Scientist: The target is a DUF2141 domain-containing protein from Aliiroseovarius, possibly just one domain of it: MKSIVFSTLLASSLATPAVAETLICTFDVTERHRDWVPAQITLIRDRDYGRDKVSAEIFRKSGKPFIPAKLMLSTDERIRFGFQNIDPSVTNAGGYARRDVGSARYSLTIYSDERPALLKATTKPETLGWSNLKVRFKGECKKK

The starting binder is a nanobody, numbered sequentially along its chain: EVQLVESGGGLVQAGGSLRLSCVASGIIVSRAFLAWYRQPPGNERDWVATIVSDVTLYADSVKGRFTVSRDNAKNTLYLQMNSLEPEDTATYYCWDEFRQIWGQGTLVTVSS

How does it sit?

Colleague: Every structure and binding outcome here is a computed prediction, with no assay behind it. The binder's F33, in CDR1, rests against target I44, K53 and F66. Framework W47 and CDR2's T50 and L57 also surround that F66, while CDR2's S53 hydrogen-bonds to target A20 and T22. In CDR3, E97 forms a salt bridge with target K53, and F98 lies against target A20 and D46.

Scientist: Taking that as the reference, does the E97→N + F98→Y mutant bind more tightly or more loosely?

Colleague: More loosely, by prediction. Y98 keeps the phenylalanine's contacts, but neutral N97 only grazes target R51 and K53. The lost salt bridge is the likely cost, though the substitutions aren't separated.

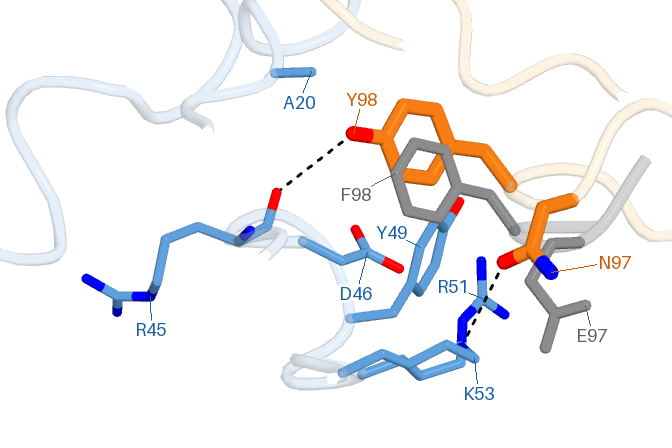
E97→N + F98→Y near target D46, R51 and K53, with old side chains gray, new ones orange and target residues blue. These views use one predicted model apiece and draw its polar contacts as dashes; the discussion ignores those that don't recur across predictions.

Scientist: Tell me plainly whether S53→D + R99→E helps or harms.

Colleague: It harms predicted binding badly. D53 still hydrogen-bonds to target T22 but loses the A20 backbone. In CDR3, R99 only brushed target Y49 and R51, and E99 finds no lasting partner. Binder E97 also stops packing against target K53. The added negative charge may be unwelcome, but I can't say at which position.

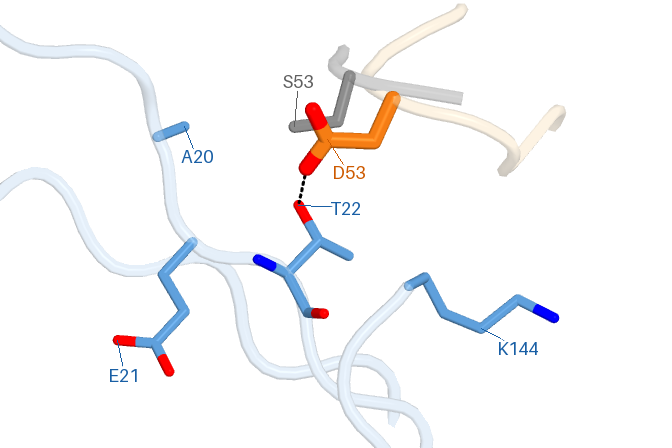
S53→D beside target A20, E21 and T22.

Scientist: What would you anticipate from R31→W + F33→V?

Colleague: A steep predicted decline, with no reliable placement on the target. In CDR1, R31 only skimmed target A18, V19 and A20, whereas F33 lay against I44, K53 and F66. Valine may be too small to fill that space, or tryptophan too bulky at 31.

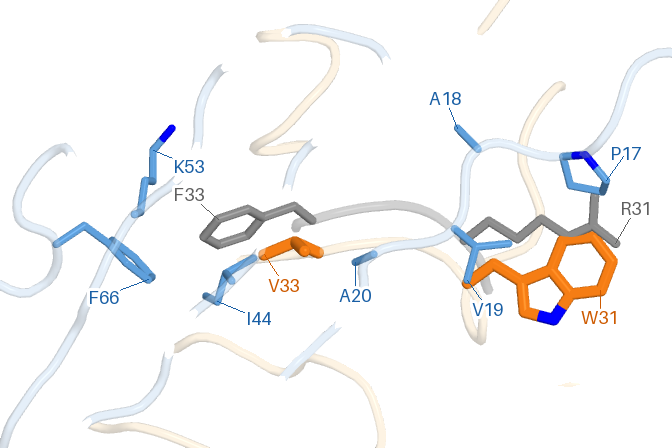
R31→W + F33→V with target V19, I44, K53 and F66.

Scientist: Is F33→Y + L57→M tighter or looser?

Colleague: Much looser in the prediction, and its position is uncertain. Both original residues touched target F66. An added hydroxyl or a more flexible chain could disturb that hydrophobic cluster, but there are no dependable new contacts to explain so large a loss.

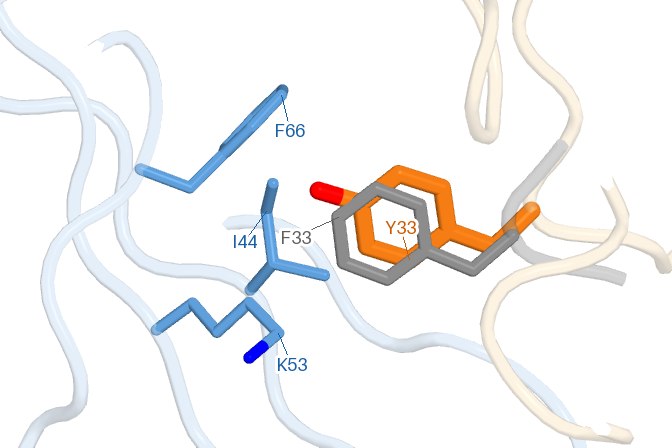
F33→Y near target I44, K53 and F66.

Scientist: Does R31→M + F98→H help or harm?

Colleague: It helps in the model, and becomes the reference. M31 settles against target V19, which arginine hardly reached. H98 keeps the backbone hydrogen bond to target R51, lies against Y49, and hydrogen-bonds to D46, as a phenyl ring cannot. Binder E97 gains a salt bridge and a backbone hydrogen bond with target R51. These gains apparently outweigh binder S53 losing its hydrogen bond to target T22, and binder D60 nearing the like-charged target E57. Either substitution could deserve the credit.

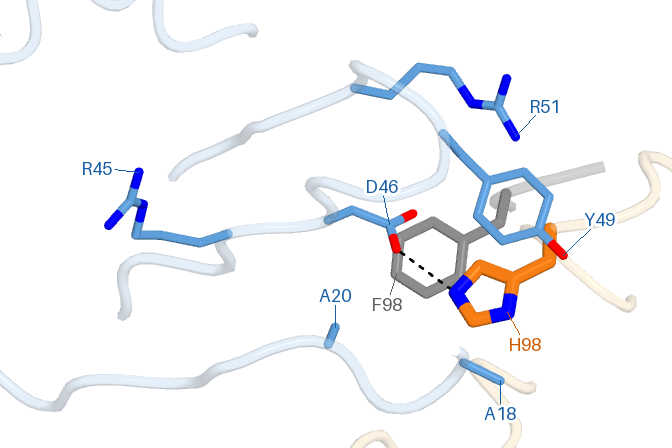
F98→H among target D46, Y49 and R51.

Scientist: What do you expect from F33→L + H98→F on that background?

Colleague: A large drop in predicted binding. L33 keeps target I44 but no longer reaches K53, and F98 packs against target D46 without hydrogen-bonding to it. Binder L57 leaves target F66, and binder E97 lets go of target R51. A new salt bridge from binder K63 to target E57 doesn't appear to compensate.

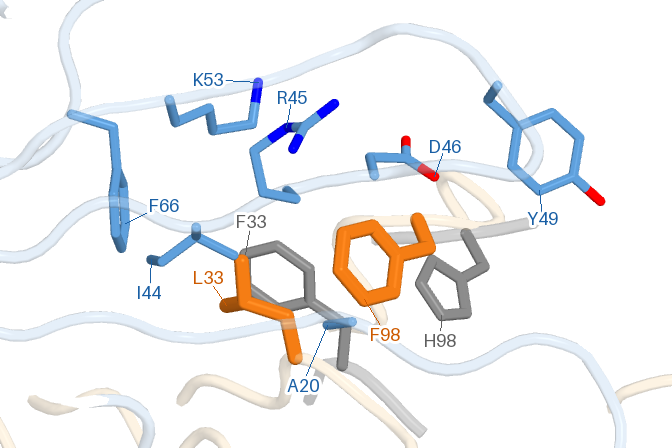
F33→L + H98→F with target I44, D46 and K53.

Scientist: Would F33→R + S53→R bind more tightly or more loosely?

Colleague: Far more loosely, the model suggests, and it finds no convincing arrangement. F33 lay against target I44 and K53, while binder S53 touched target T22 and hydrogen-bonded to the K144 backbone. Both substitutions put long, positive side chains near target lysines, so repulsion or crowding is plausible.

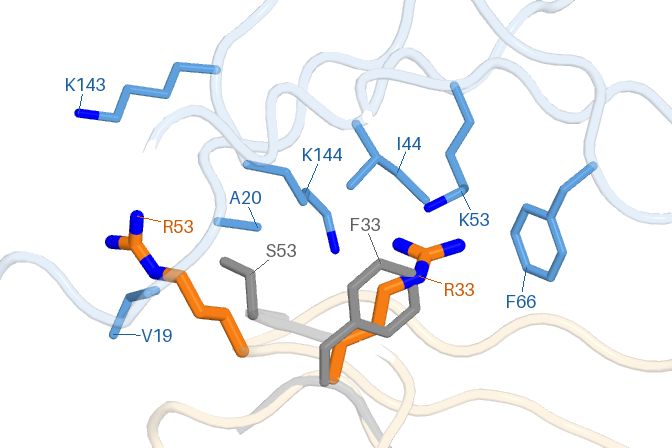
F33→R + S53→R laid onto the reference pose, near target I44, K53 and K144.

Scientist: Does L57→D alone help or harm?

Colleague: It does severe predicted harm, leaving no trustworthy pose. Leucine covered the ring of target F66. A short, charged aspartate is costly to shield from water and probably makes a poor replacement for that nonpolar contact.

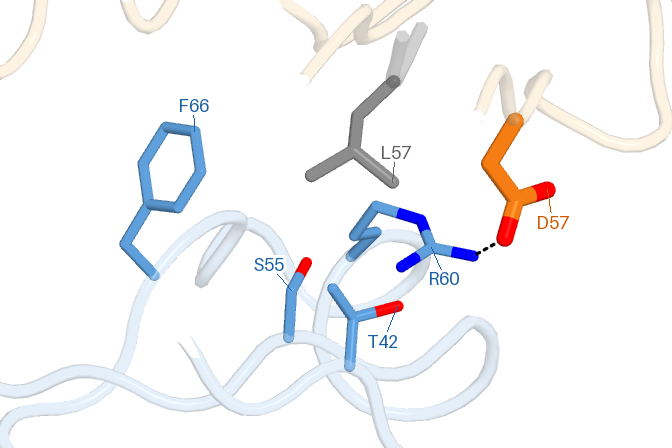
L57→D near target T42, R60 and F66.

Scientist: And what would you anticipate from E97→S?

Colleague: A sharp computed decline, again without a settled pose. Glutamate formed salt bridges with target R51 and K53, and serine has neither its charge nor its reach. This isolated substitution suggests the acid matters, consistent with the earlier N97 mutant.

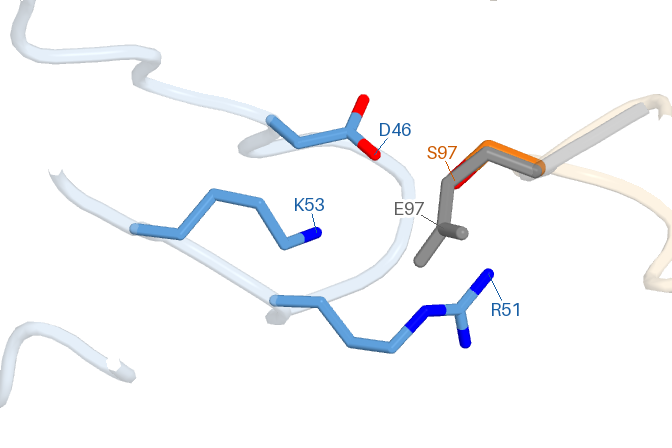
E97→S laid onto the reference pose, near target R51 and K53.

Scientist: Is F33→L + H98→Y tighter or looser?

Colleague: Predicted to be much looser. L33 again holds target I44 but loses K53. Y98 keeps the backbone bond to target R51, but makes no hydrogen bond to D46 despite its hydroxyl, and binder E97 loses its salt bridge to target R51. Both L33 mutants also remove H98, so the blame stays unresolved.

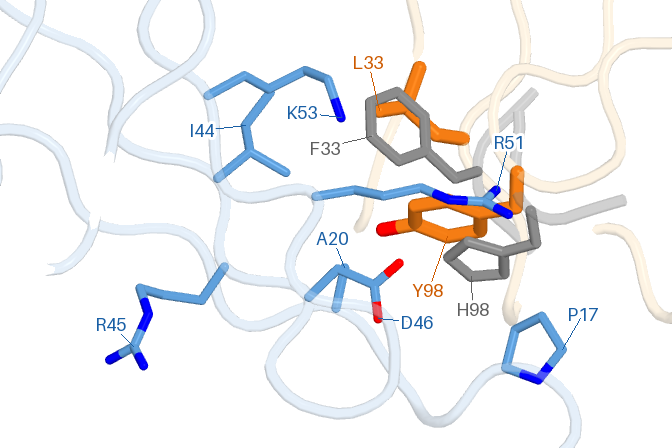
F33→L + H98→Y with target I44, D46, R51 and K53.

Scientist: Does S53→N help or harm?

Colleague: It helps predicted binding, so N53 is carried forward. Serine touched target T22 and hydrogen-bonded to the K144 backbone. Asparagine instead hydrogen-bonds to T22 and the A20 backbone, although binder V52 slips off target I44. Its neutral amide can both donate and accept hydrogen bonds, and seems well sized for this spot.

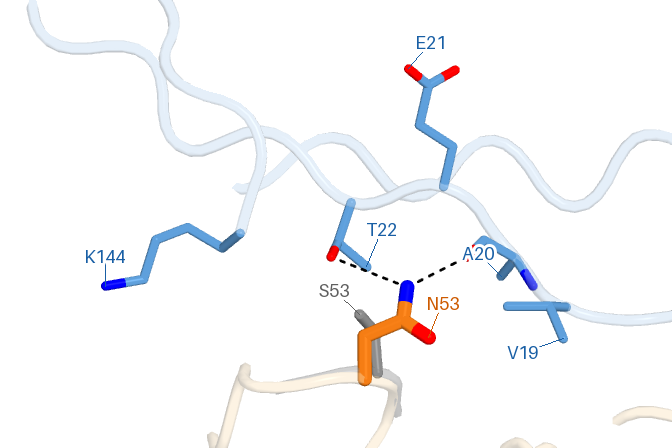
S53→N beside target A20, T22 and K144.

Scientist: What outcome do you expect for A32→S + F33→W?

Colleague: A modelled improvement, and the reference takes both. W33 covers target I44 and K53 as phenylalanine did, with a broader ring. S32 just brushes target V19, where alanine had no stable contact. Elsewhere in CDR1, I28 meets target T16, and M31 moves its packing to target A18 while forming a backbone-to-backbone hydrogen bond with V19. Binder E97 gives up target R51. A better-seated loop may explain the gain, but neither substitution appears alone.

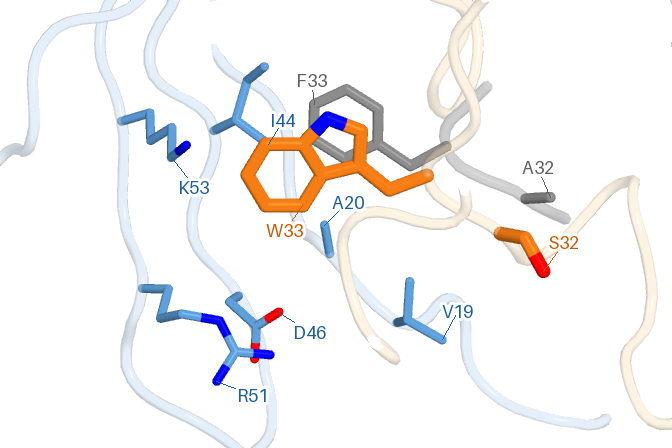
A32→S + F33→W with target V19, I44 and K53.

Scientist: Does Y58→W + E97→K bind more tightly or more loosely?

Colleague: Far more loosely by prediction, with no dependable docking. Y58, in CDR2, only grazed target R60, whereas E97 paired with target K53. Reversing that charge is the likelier cause, though tryptophan may contribute.

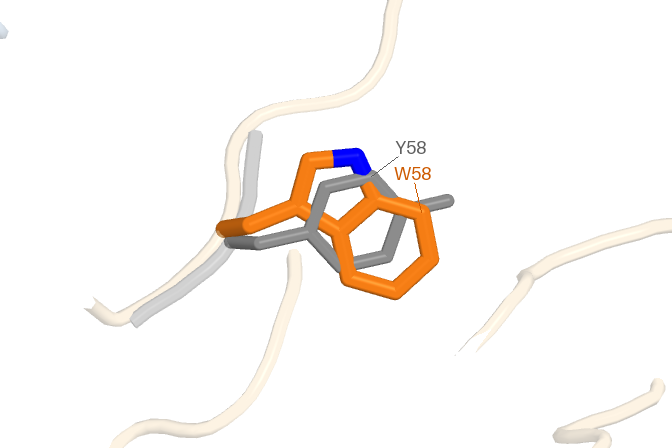
Y58→W laid onto the reference pose, with no target residue close enough to draw.

Scientist: Tell me whether D54→S + L57→Q helps or harms.

Colleague: It harms computed binding greatly, and the pose becomes uncertain. In CDR2, D54 rested against target K144 and L57 against target F66. Polar glutamine may suit that ring poorly, as aspartate seemed to, but removing an acid beside a lysine could also cost something.

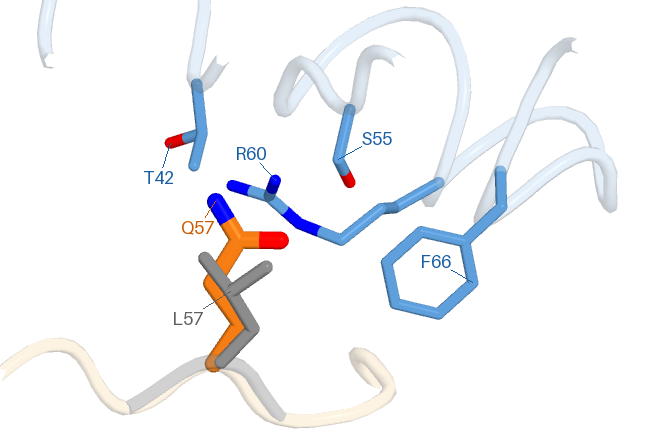
L57→Q near target T42, R60 and F66.

Scientist: What would you anticipate from N53→H?

Colleague: A large predicted decline. Histidine keeps the hydrogen bond to the target A20 backbone and adds one to the K144 backbone, but loses T22. Binder V52 also leaves target T22, I28 leaves target T16, and M31 loses its backbone bond to target V19, although E97 regains one to target R51. The bulkier ring seems to unseat its neighbors.

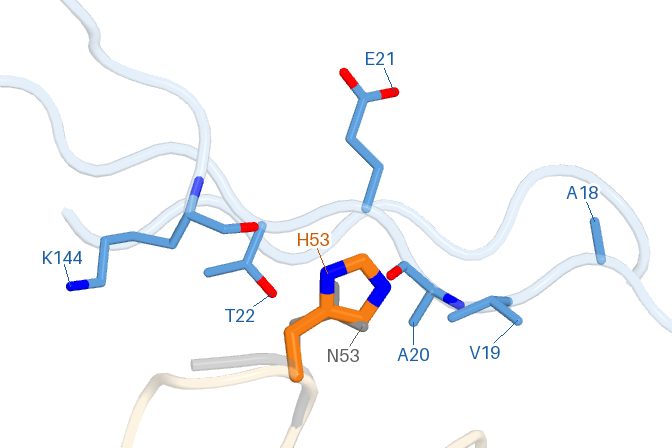
N53→H near target A20, T22 and K144.

Scientist: Which design comes out best overall?

Colleague: The one carrying R31→M + A32→S + F33→W + S53→N + F98→H. It is predicted to bind far better than the start, with a confidently modelled interface: EVQLVESGGGLVQAGGSLRLSCVASGIIVSMSWLAWYRQPPGNERDWVATIVNDVTLYADSVKGRFTVSRDNAKNTLYLQMNSLEPEDTATYYCWDEHRQIWGQGTLVTVSS

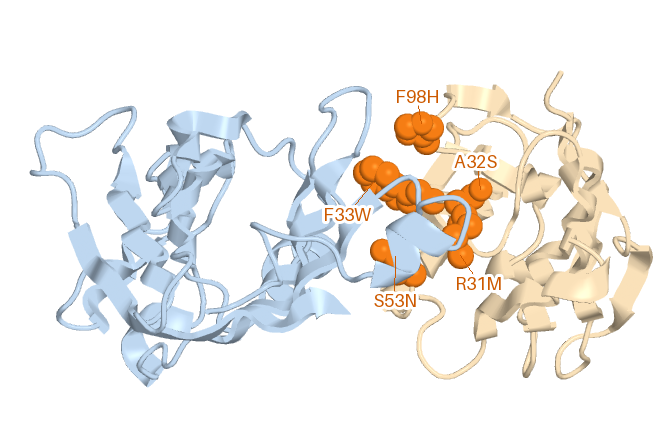
The final complex, with the target pale blue, the binder pale orange and side chains that differ from the start as orange spheres.

Scientist: So what does this target want from a binder?

Colleague: The predictions favor an acid at binder position 97 facing target K53, nonpolar leucine at 57 against target F66, and asparagine at 53 bonding to target A20 and T22. Single substitutions support each of these.

With less certainty, since the changes came in pairs, they favor tryptophan at 33 over target I44 and K53, with serine at 32; methionine at 31 along target A18 and V19; and histidine at 98, which in the final design hydrogen-bonds to target D46 and D48. Binder W47 and T50 complete the cover around target F66, and binder D60 pairs with target K61, though none of those was varied.

The predictions argue against neutralizing or reversing the charge at 97, putting a polar residue at 57, or crowding 53. Smaller aliphatic side chains at 33, and charged ones at 33 or 53, also look risky, though they appear only alongside other substitutions.